# Reading a nanobody interface on a bacterial ferredoxin subunit

## The starting design and how it sits

The target is the ferredoxin subunit of a non-heme iron oxygenase from a Bacillota bacterium; ferredoxins are small iron-sulfur proteins that carry electrons. The binder is a nanobody of 116 residues. Both are numbered sequentially along the chains shown here, not by an antibody scheme.

Target: MAEWIRLAEASEMKVGEARRFVVGNQAIALFRLADGFFAIGDRCSHAEASLAESDVDPEAGEVACHRHGARFDIRTGKNLSLPATRPVPRFPVRVVDGQVEVAIE

Starting binder: EVQLVESGGGQVETGGSLRLSCQASGSYGRLIFEAWFRQRPGKEREFVATIDAADGDTTYGSSVKGRFTISRDNAKSTVYLQMNSLKPEDTAVYYCYALFDESSSWGQGTQVTVSS

Backbone model:
């Protein structure tokens, strides 16, 4: 069963903001977009770089890795451009009692 | 379950104004934020404006900033989009979105057509 872990107050994140969290052994990038909160693996699959500290395009729903510019879909973790050739993991997110929670399997 | 119903769409000439409304009804938790999105012909859905419930903070898409204003009437459970200085590029289906505790919803959309 998934375990839901509280990450952040929903009201404290603005559109285009990203935050890094470590839950167990998993580094997670949490993003706020205009249609909700989304969580993907924080480690860029091409290089050791933090996606939460990378360039967010909230209108496109994409993040560009700050090392080499590989783009990822924030909602799905899918790699969208070279040099990334693999996606990052995606994690379910919900808001309960004003708190953003992520599901860990 | 929550339902969002948009209204106020229609046809208007370039330079004109429209005001869209989106009313929430049904069963839902505490509102976290509301947003307007649009889908222009041949384009993907894009965000237009957001308003946060807690502090009323607003964010706008780059193409509408300065022309559109999002606001909310809490007593009527209604969010508005005031659209001024409309351009043909603003022609789209406009969608309301709301995130609540434990749920989210999209409206069915309302057509806005800006003629030259």
């Amino acid at each position: 069963m998934a375990e839901w872990i509280r990450l952040a107050e929903a009201s404290e994140m603005k559109v285009g903001e990203a935050r890094r969290f470590v839950v167990g052994n998993q580094a997670i990038a949490l993003f706020r977009l205009a249609d909700g909160f989304f969580a993907i693996g924080d480690r860029c699959s091409h290089a050791e770089a933090s996606l939460a500290e990378s360039d967010v395009d909230p209108e496109a729903g994409e993040v560009a890795c700050h090392r080499h510019g590989a783009r990822f879909d924030i909602r799905t973790g899918k790699n969208l451009s070279l040099p990334a050739t693999r996606p990052v993991p995606r994690f379910p997110v919900r808001v309960v009692d004003g708190q953003v929670e992520v599901a860990i399997e | 379950e929550v339902q969002l119903v948009e209204s106020g769409g229609g046809q208007v000439e370039t330079g004109g104004s429209l005001r869209l409304s989106c009313q929430a009804s049904g069963s839902y938790g505490r509102l976290i934020f509301e947003a307007w999105f649009r889908q222009r012909p041949g384009k993907e859905r894009e965000f237009v404006a957001t308003i946060d419930a807690a502090d009323g903070d607003t964010t706008y898409g780059s193409s509408v900033k300065g022309r559109f204003t999002i606001s909310r009437d809490n007593a009527k459970s209604t969010v508005y989009l005031q659209m001024n200085s409309l351009k043909p590029e603003d022609t789209a289906v406009y969608y309301c979105y709301a995130l609540f505790d434990e749920s989210s919803s999209w409206g069915q959309g309302t057509q806005v057509t800006v003629s030259s």

The structures and the outcomes below are all computed, and none is a measured affinity. Whether any of these designs really binds is unknown.

The starting pose centers on the target strand running from R32 to F37. In the binder's CDR1, F33 lies against target R32, A34, D35 and G36, while I32 reaches target V95. Framework residues F37 and F47 add aromatic surface around target A34.

CDR2 brings negative charge. Binder D52, D55 and D57 all form salt bridges with target K14, and D52 also pairs with target R32. Nearby, T50 and T59 rest against target V15, and T50 also meets target A34. S62 hydrogen-bonds to target E59.

CDR3 covers the other side. Y97 meets target D35 and hydrogen-bonds to its backbone, L99 touches target F37, and D101 and E102 run along target V95 to G98.

## CDR1 and CDR2 over the 32–37 strand

Trial 1 makes two swaps, F33→Y in CDR1 and D55→W in CDR2. Together they are predicted to weaken binding to the target by a large margin. F33 had covered the strand and D55 had paired with target K14, but the model finds no dependable placement for the variant, so its new contacts can't be read. Losing an acid opposite a lysine is a plausible cost, though nothing here separates it from the effect of the added hydroxyl at 33. The starting design remains the incumbent.

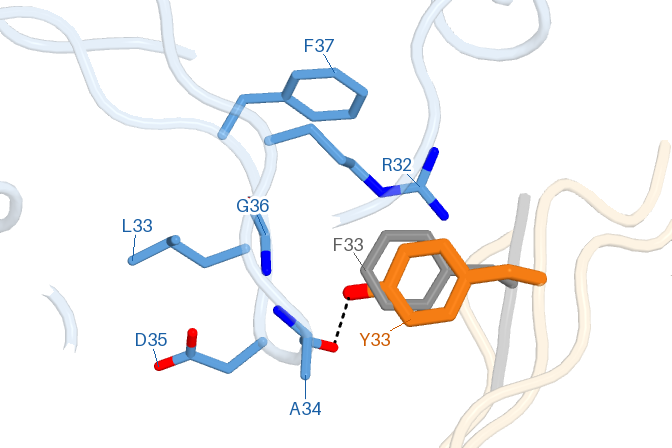
Close-up of F33→Y beside target residues R32, L33, A34, D35, G36 and F37, with the old side chain gray, the new one orange and the target blue. Here and below, any dashes link polar atoms that lie close in one sampled model; the discussion ignores those that don't recur across predictions.

Trial 2 stays in CDR2 with D55→E and T59→N. With both in place, the binder is predicted to underperform the incumbent. E55 keeps the salt bridge to target K14, as expected when one acid replaces another. N59, however, has almost no contact left with target V15, where T59 had rested. Elsewhere, binder F47 loses target E59 and W106 loses target D35. Asparagine's polar amide probably suits a valine less well than threonine's methyl group does, but the pair was tested only together. The incumbent stays.

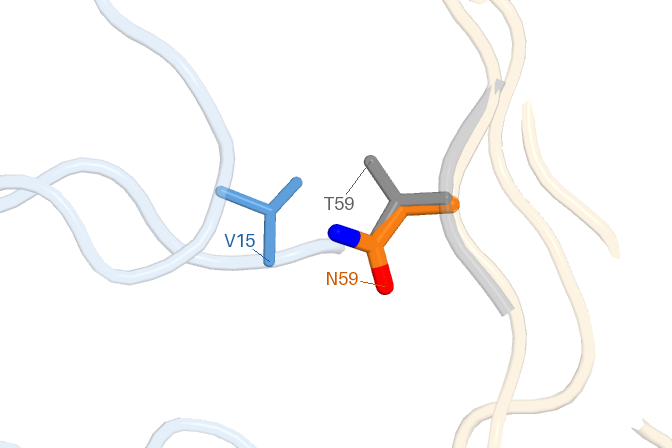
Close-up of T59→N beside target residue V15.

Trial 3 tests one charge. Consider D57→N, also in CDR2, which tends to worsen binding in the predictions. D57 forms a salt bridge with target K14; N57 is similar in size but neutral, and keeps only a marginal contact with that lysine. As a single swap this is easy to read: the likely loss is the charge attraction. The incumbent keeps D57.

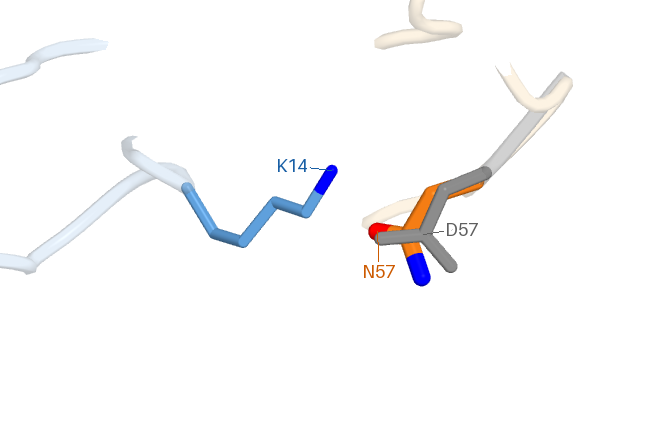
Close-up of D57→N beside target residue K14.

Trial 4 moves to the end of CDR1 with A35→K. Probably, this swap leaves the binder binding the target less tightly, and the predicted drop is large. A35 makes only slight contact with target A34. The model gives no reliable pose for K35, so the new contacts are unknown. The simplest inference is size: a long, charged chain replaces a single methyl group close to the strand. The incumbent is unchanged.

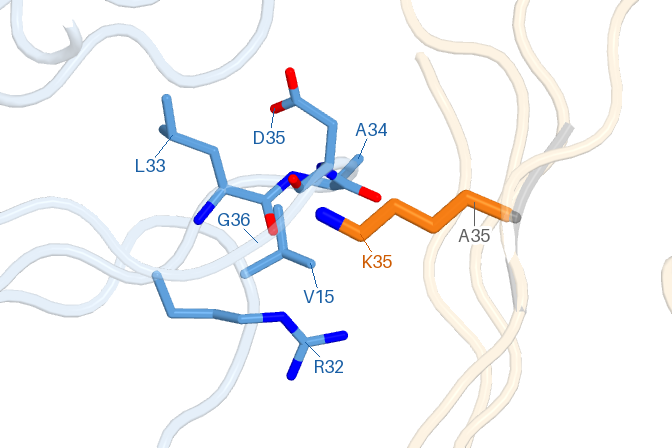
Close-up of A35→K, laid onto the earlier design's pose, beside target residues V15, R32, L33, A34, D35 and G36.

Trial 5 returns to the middle of CDR1 with F33→W. The swap is predicted to strengthen binding to the target. F33 lay against target R32, A34, D35 and G36. W33 keeps R32, A34 and G36, gives up D35, reaches target F37, and hydrogen-bonds through its side chain to the backbone of target A34. A larger aromatic surface that also carries a polar N–H plausibly suits this strand better than a plain phenyl ring. W33 is carried forward into the new incumbent.

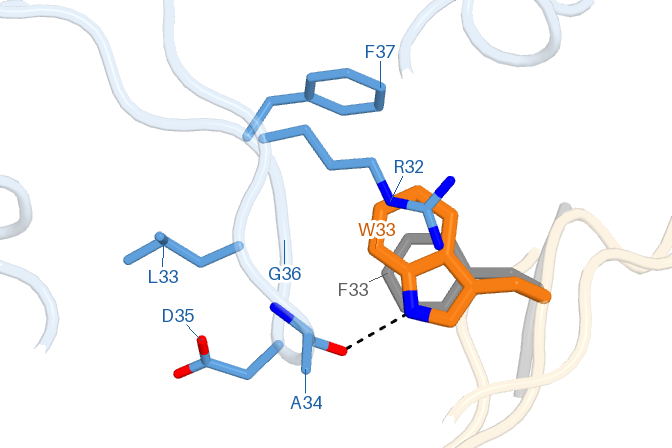
Close-up of F33→W beside target residues R32, L33, A34, D35, G36 and F37.

## CDR3 beside the CDR1 tryptophan

Trial 6 combines E34→D in CDR1 with L99→Y in CDR3. With these in place, the binder is predicted to outperform the incumbent. Neither E34 nor D34 has a steady contact with the target. L99 touched only target F37, whereas Y99 meets target G36, F37 and V95. Binder W33 also regains target D35, while W106 loses it. The wider aromatic side chain at 99 is the likelier source of the gain, but the two swaps arrived together and the credit stays open. Both are carried forward, so the incumbent now has W33, D34 and Y99.

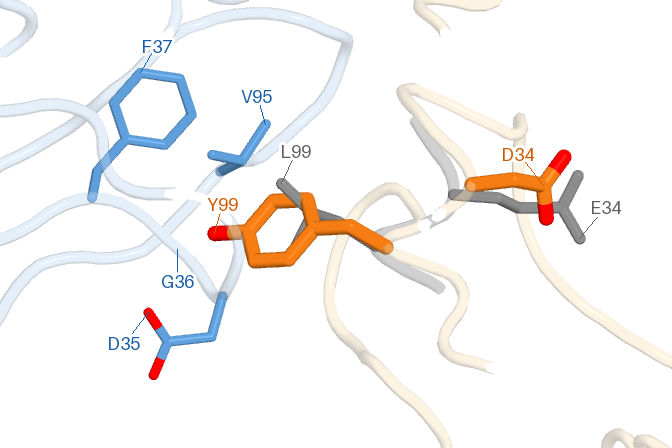
Close-up of L99→Y and E34→D beside target residues D35, G36, F37 and V95.

Trial 7 changes two CDR3 tyrosines, Y97→K and Y99→W. Consider the pair, which tends to worsen binding in the predictions, here by a large margin. In the incumbent, Y97 meets target D35 and Y99 covers target G36, F37 and V95. The variant has no trustworthy pose. A lysine near target D35 might look attractive on charge alone, so charge doesn't explain the result. Losing the tyrosine ring at 97 may matter more, but the contacts can't settle it. The incumbent holds.

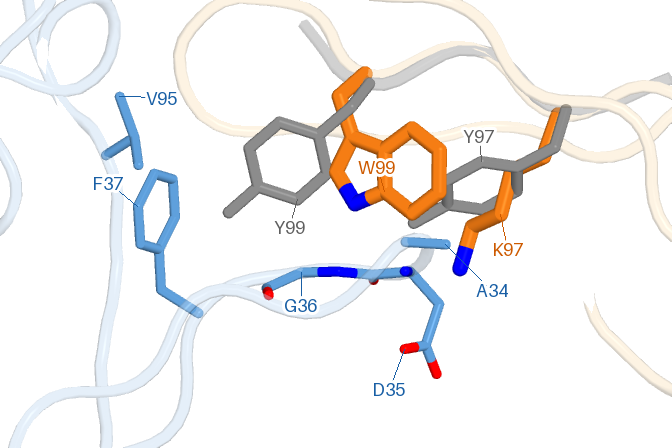
Close-up of Y99→W and Y97→K, laid onto the earlier design's pose, beside target residues A34, D35, G36, F37 and V95.

Trial 8 pairs T50→N in CDR2 with D101→M in CDR3. Probably, the two swaps leave the binder binding the target less tightly, again with a large predicted drop. T50 rests against target A34. D101 hydrogen-bonds through its side chain to the backbone of target D97 and G98, even though it sits near the like charge of D97. No dependable pose emerges for the variant. Methionine can't replace those hydrogen bonds, which is a reasonable suspicion rather than a proven cause. The incumbent stays.

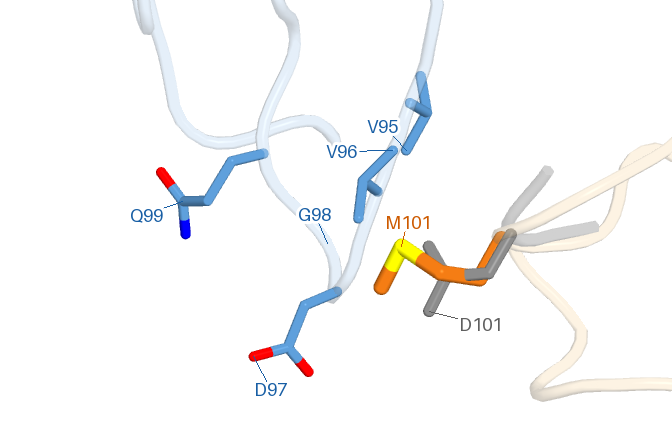
Close-up of D101→M, laid onto the earlier design's pose, beside target residues V95, V96, D97, G98 and Q99.

## Revisiting the strand contacts

Trial 9 is a single CDR1 swap, W33→D. It is predicted to weaken binding to the target by a large margin. W33 spans target R32 through G36, touches F37, and hydrogen-bonds to the backbone of A34. With D33 the model reaches no reliable pose. A small acid can't supply the broad aromatic surface, which is probably the main loss. The incumbent keeps W33.

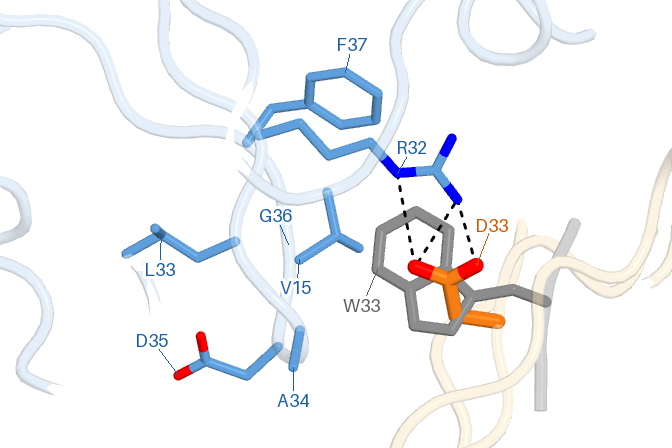
Close-up of W33→D beside target residues V15, R32, L33, A34, D35, G36 and F37.

Trial 10 joins A35→K in CDR1 with D101→R in CDR3. With both in place, the binder is predicted to underperform the incumbent badly. Again no pose can be trusted. R101 would bring a positive charge toward target D97, but it would also remove the acid that hydrogen-bonds to the backbone there. K35 alone was already strongly unfavorable in the earlier background, so this trial says little about R101 itself. The incumbent is unchanged.

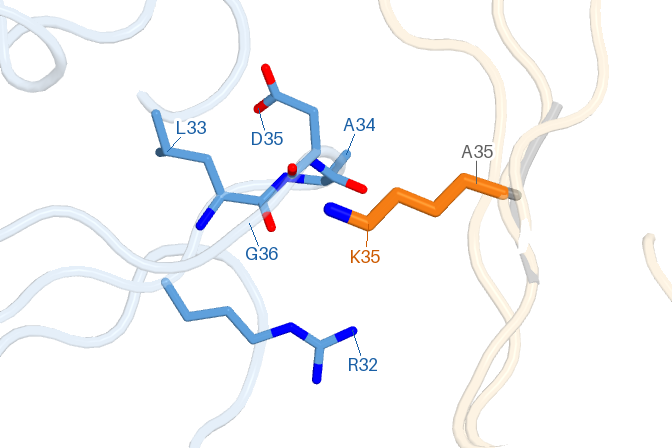
Close-up of A35→K, laid onto the earlier design's pose, beside target residues R32, L33, A34, D35 and G36.

Trial 11 isolates one CDR3 position. Consider Y97→G, which tends to worsen binding in the predictions, and strongly. Y97 sits against target D35 and hydrogen-bonds to its backbone; G97 has no steady contact. The loss spreads: binder Y99 picks up target D35 but lets go of G36 and F37, and I32 loses target A10. Glycine has no side chain to fill the space or make the bond, which fits the large drop. The incumbent keeps Y97.

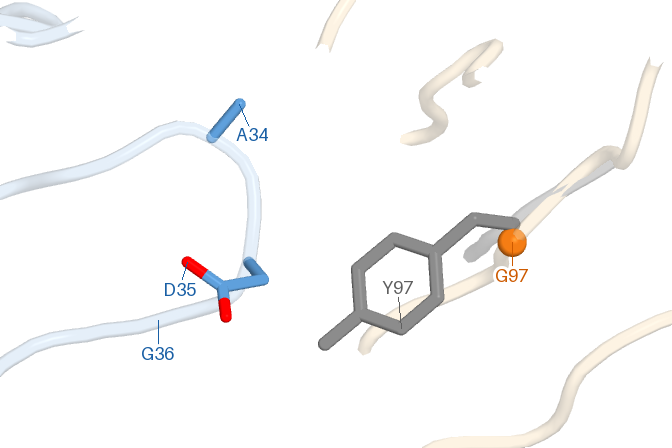
Close-up of Y97→G beside target residues A34, D35 and G36.

Trial 12 makes two CDR3 swaps, Y99→F and E102→G. Probably, they leave the binder binding the target about as tightly as before. F99 keeps all of Y99's neighbors: target G36, F37 and V95. G102 keeps the backbone-to-backbone hydrogen bond with target V95 but loses E102's contact with V96, and binder I32 loses V95. The ring at 99 seems to matter more than its hydroxyl, although two small opposing effects could also cancel. With no predicted gain, the incumbent stays.

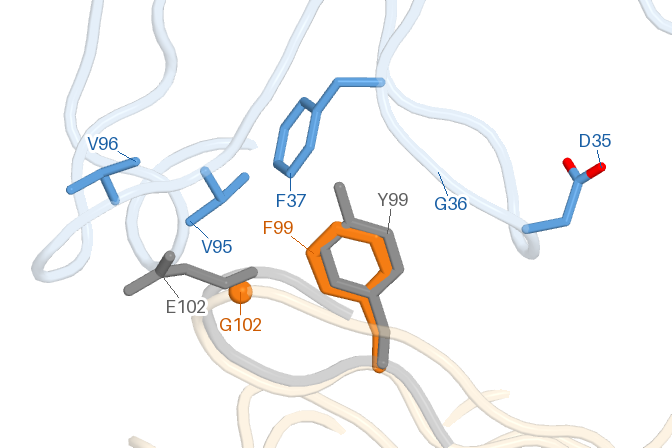
Close-up of Y99→F and E102→G beside target residues D35, G36, F37, V95 and V96.

Trial 13 pairs W33→F in CDR1 with Y99→L in CDR3. Together they are predicted to weaken binding to the target by a large margin. F33 loses target F37 and the hydrogen bond to the backbone of A34. L99 keeps F37 but loses G36 and V95. Binder I32 also drops target A10, and E102 drops V96. Less aromatic surface at both positions is the likely reason, with the shares unknown. This variant is the starting design plus D34, so D34 alone doesn't preserve the incumbent's predicted advantage.

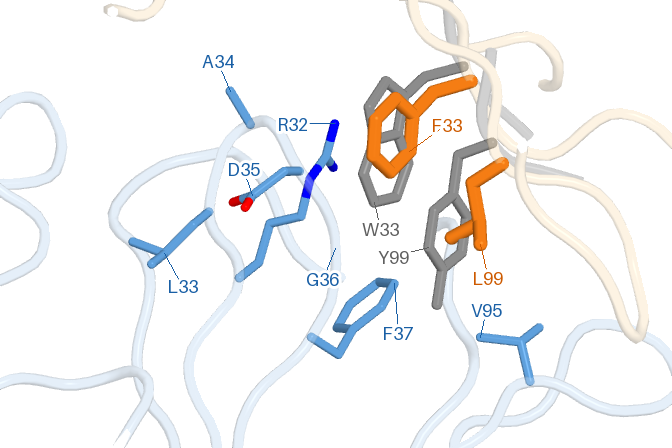
Close-up of W33→F and Y99→L beside target residues R32, L33, A34, D35, G36, F37 and V95.

Trial 14 tests W33→D with Y99→L. With both in place, the binder is predicted to underperform the incumbent by a wide margin. The model offers no dependable pose, so the fate of the contacts around target A34 and F37 is unknown. D33 was already strongly unfavorable alone, which may be enough to explain the result; L99's share can't be separated. The incumbent holds.

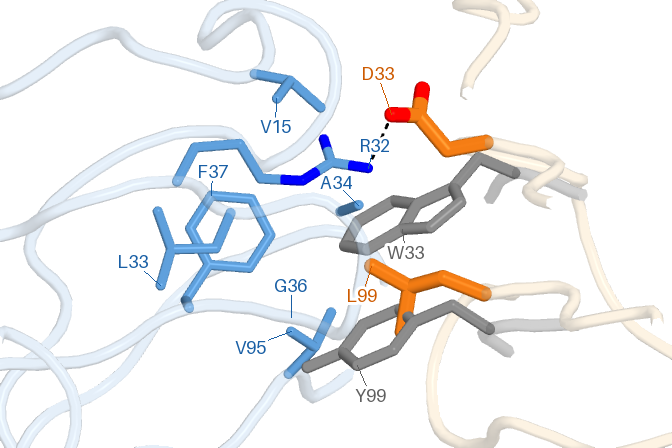
Close-up of W33→D and Y99→L beside target residues V15, R32, L33, A34, G36, F37 and V95.

## The edge of CDR1 and the D52–Y97 pair

Trial 15 is a smaller change at the end of CDR1. Consider A35→T, which tends to worsen binding in the predictions. T35's side chain gains a hydrogen bond to the backbone of target A34, yet binder T50 loses its contact with that same residue. The extra bulk at 35 may disturb its surroundings more than the new bond repays. The incumbent keeps A35.

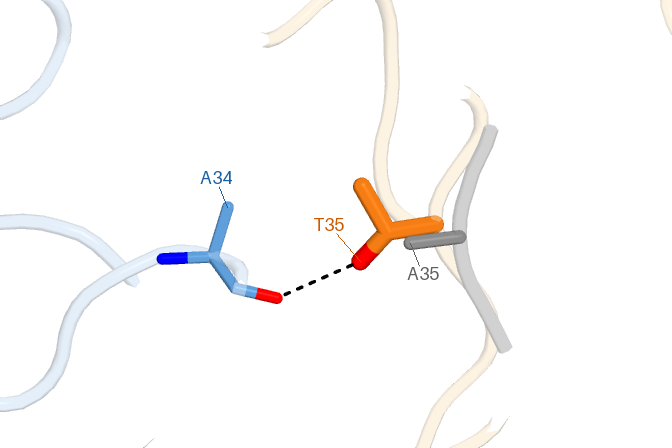
Close-up of A35→T beside target residue A34.

Trial 16 combines D52→G in CDR2 with Y97→L in CDR3. Probably, the swaps leave the binder binding the target less tightly. D52 forms a salt bridge with target R32, and G52 has no steady contact. L97 still rests against target D35 but can't make the hydrogen bond to its backbone, while Y99 gains a contact with D35. Lost charge pairing and lost hydrogen bonding both fit the result, and the trial can't divide them. The incumbent stands.

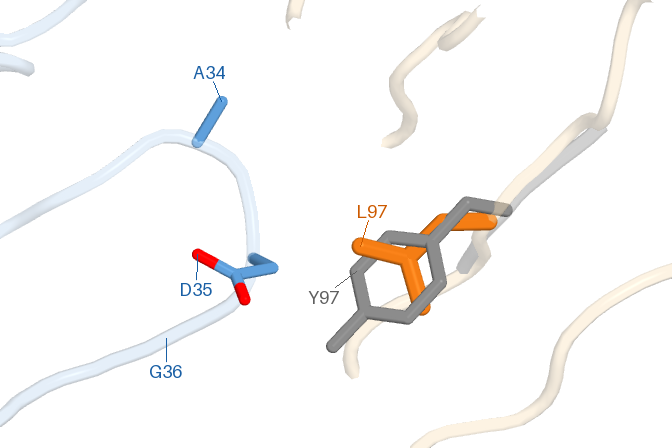
Close-up of Y97→L beside target residues A34, D35 and G36.

## The best design overall

The best design is the one from trial 6, carrying W33, D34 and Y99. It is predicted to bind far better than the starting design, and its modelled interface is confident.

Final binder: EVQLVESGGGQVETGGSLRLSCQASGSYGRLIWDAWFRQRPGKEREFVATIDAADGDTTYGSSVKGRFTISRDNAKSTVYLQMNSLKPEDTAVYYCYAYFDESSSWGQGTQVTVSS

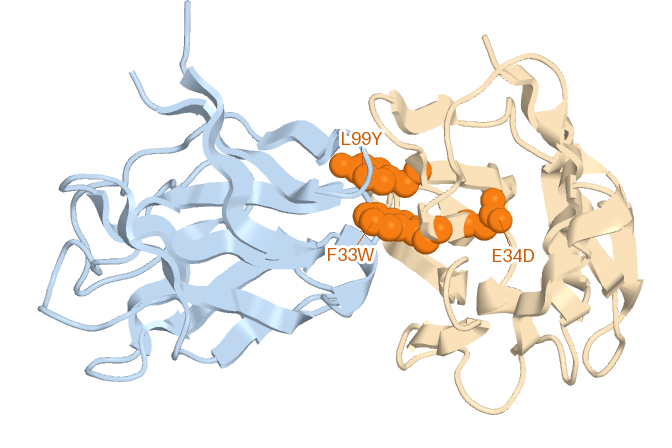
The whole final complex, with the target pale blue, the binder pale orange and the side chains that differ from the start shown as orange spheres.

## What this target wants from a binder

The predictions favor a large aromatic side chain at binder position 33, lying along target R32 to F37. Tryptophan does best there, phenylalanine is weaker, and aspartate is strongly unfavorable. Tyrosine fared badly only alongside another swap, so its own effect is unresolved.

At 99, an aromatic ring against target G36, F37 and V95 looks favorable. Tyrosine and phenylalanine appear close to interchangeable, with the doubt that each was tested in a pair. Leucine and tryptophan there appear only in losing pairs.

Position 97 wants a tyrosine against target D35. Removing its side chain is costly, and leucine or lysine, each tested with a second swap, doesn't improve matters.

Around the rim, keep an acid at 57 opposite target K14. Keeping D52 opposite target R32 and D101 by the backbone of target D97 and G98 is sensible but less certain, since neither was changed alone. Position 35 should stay small: both threonine and lysine are predicted to cost binding there.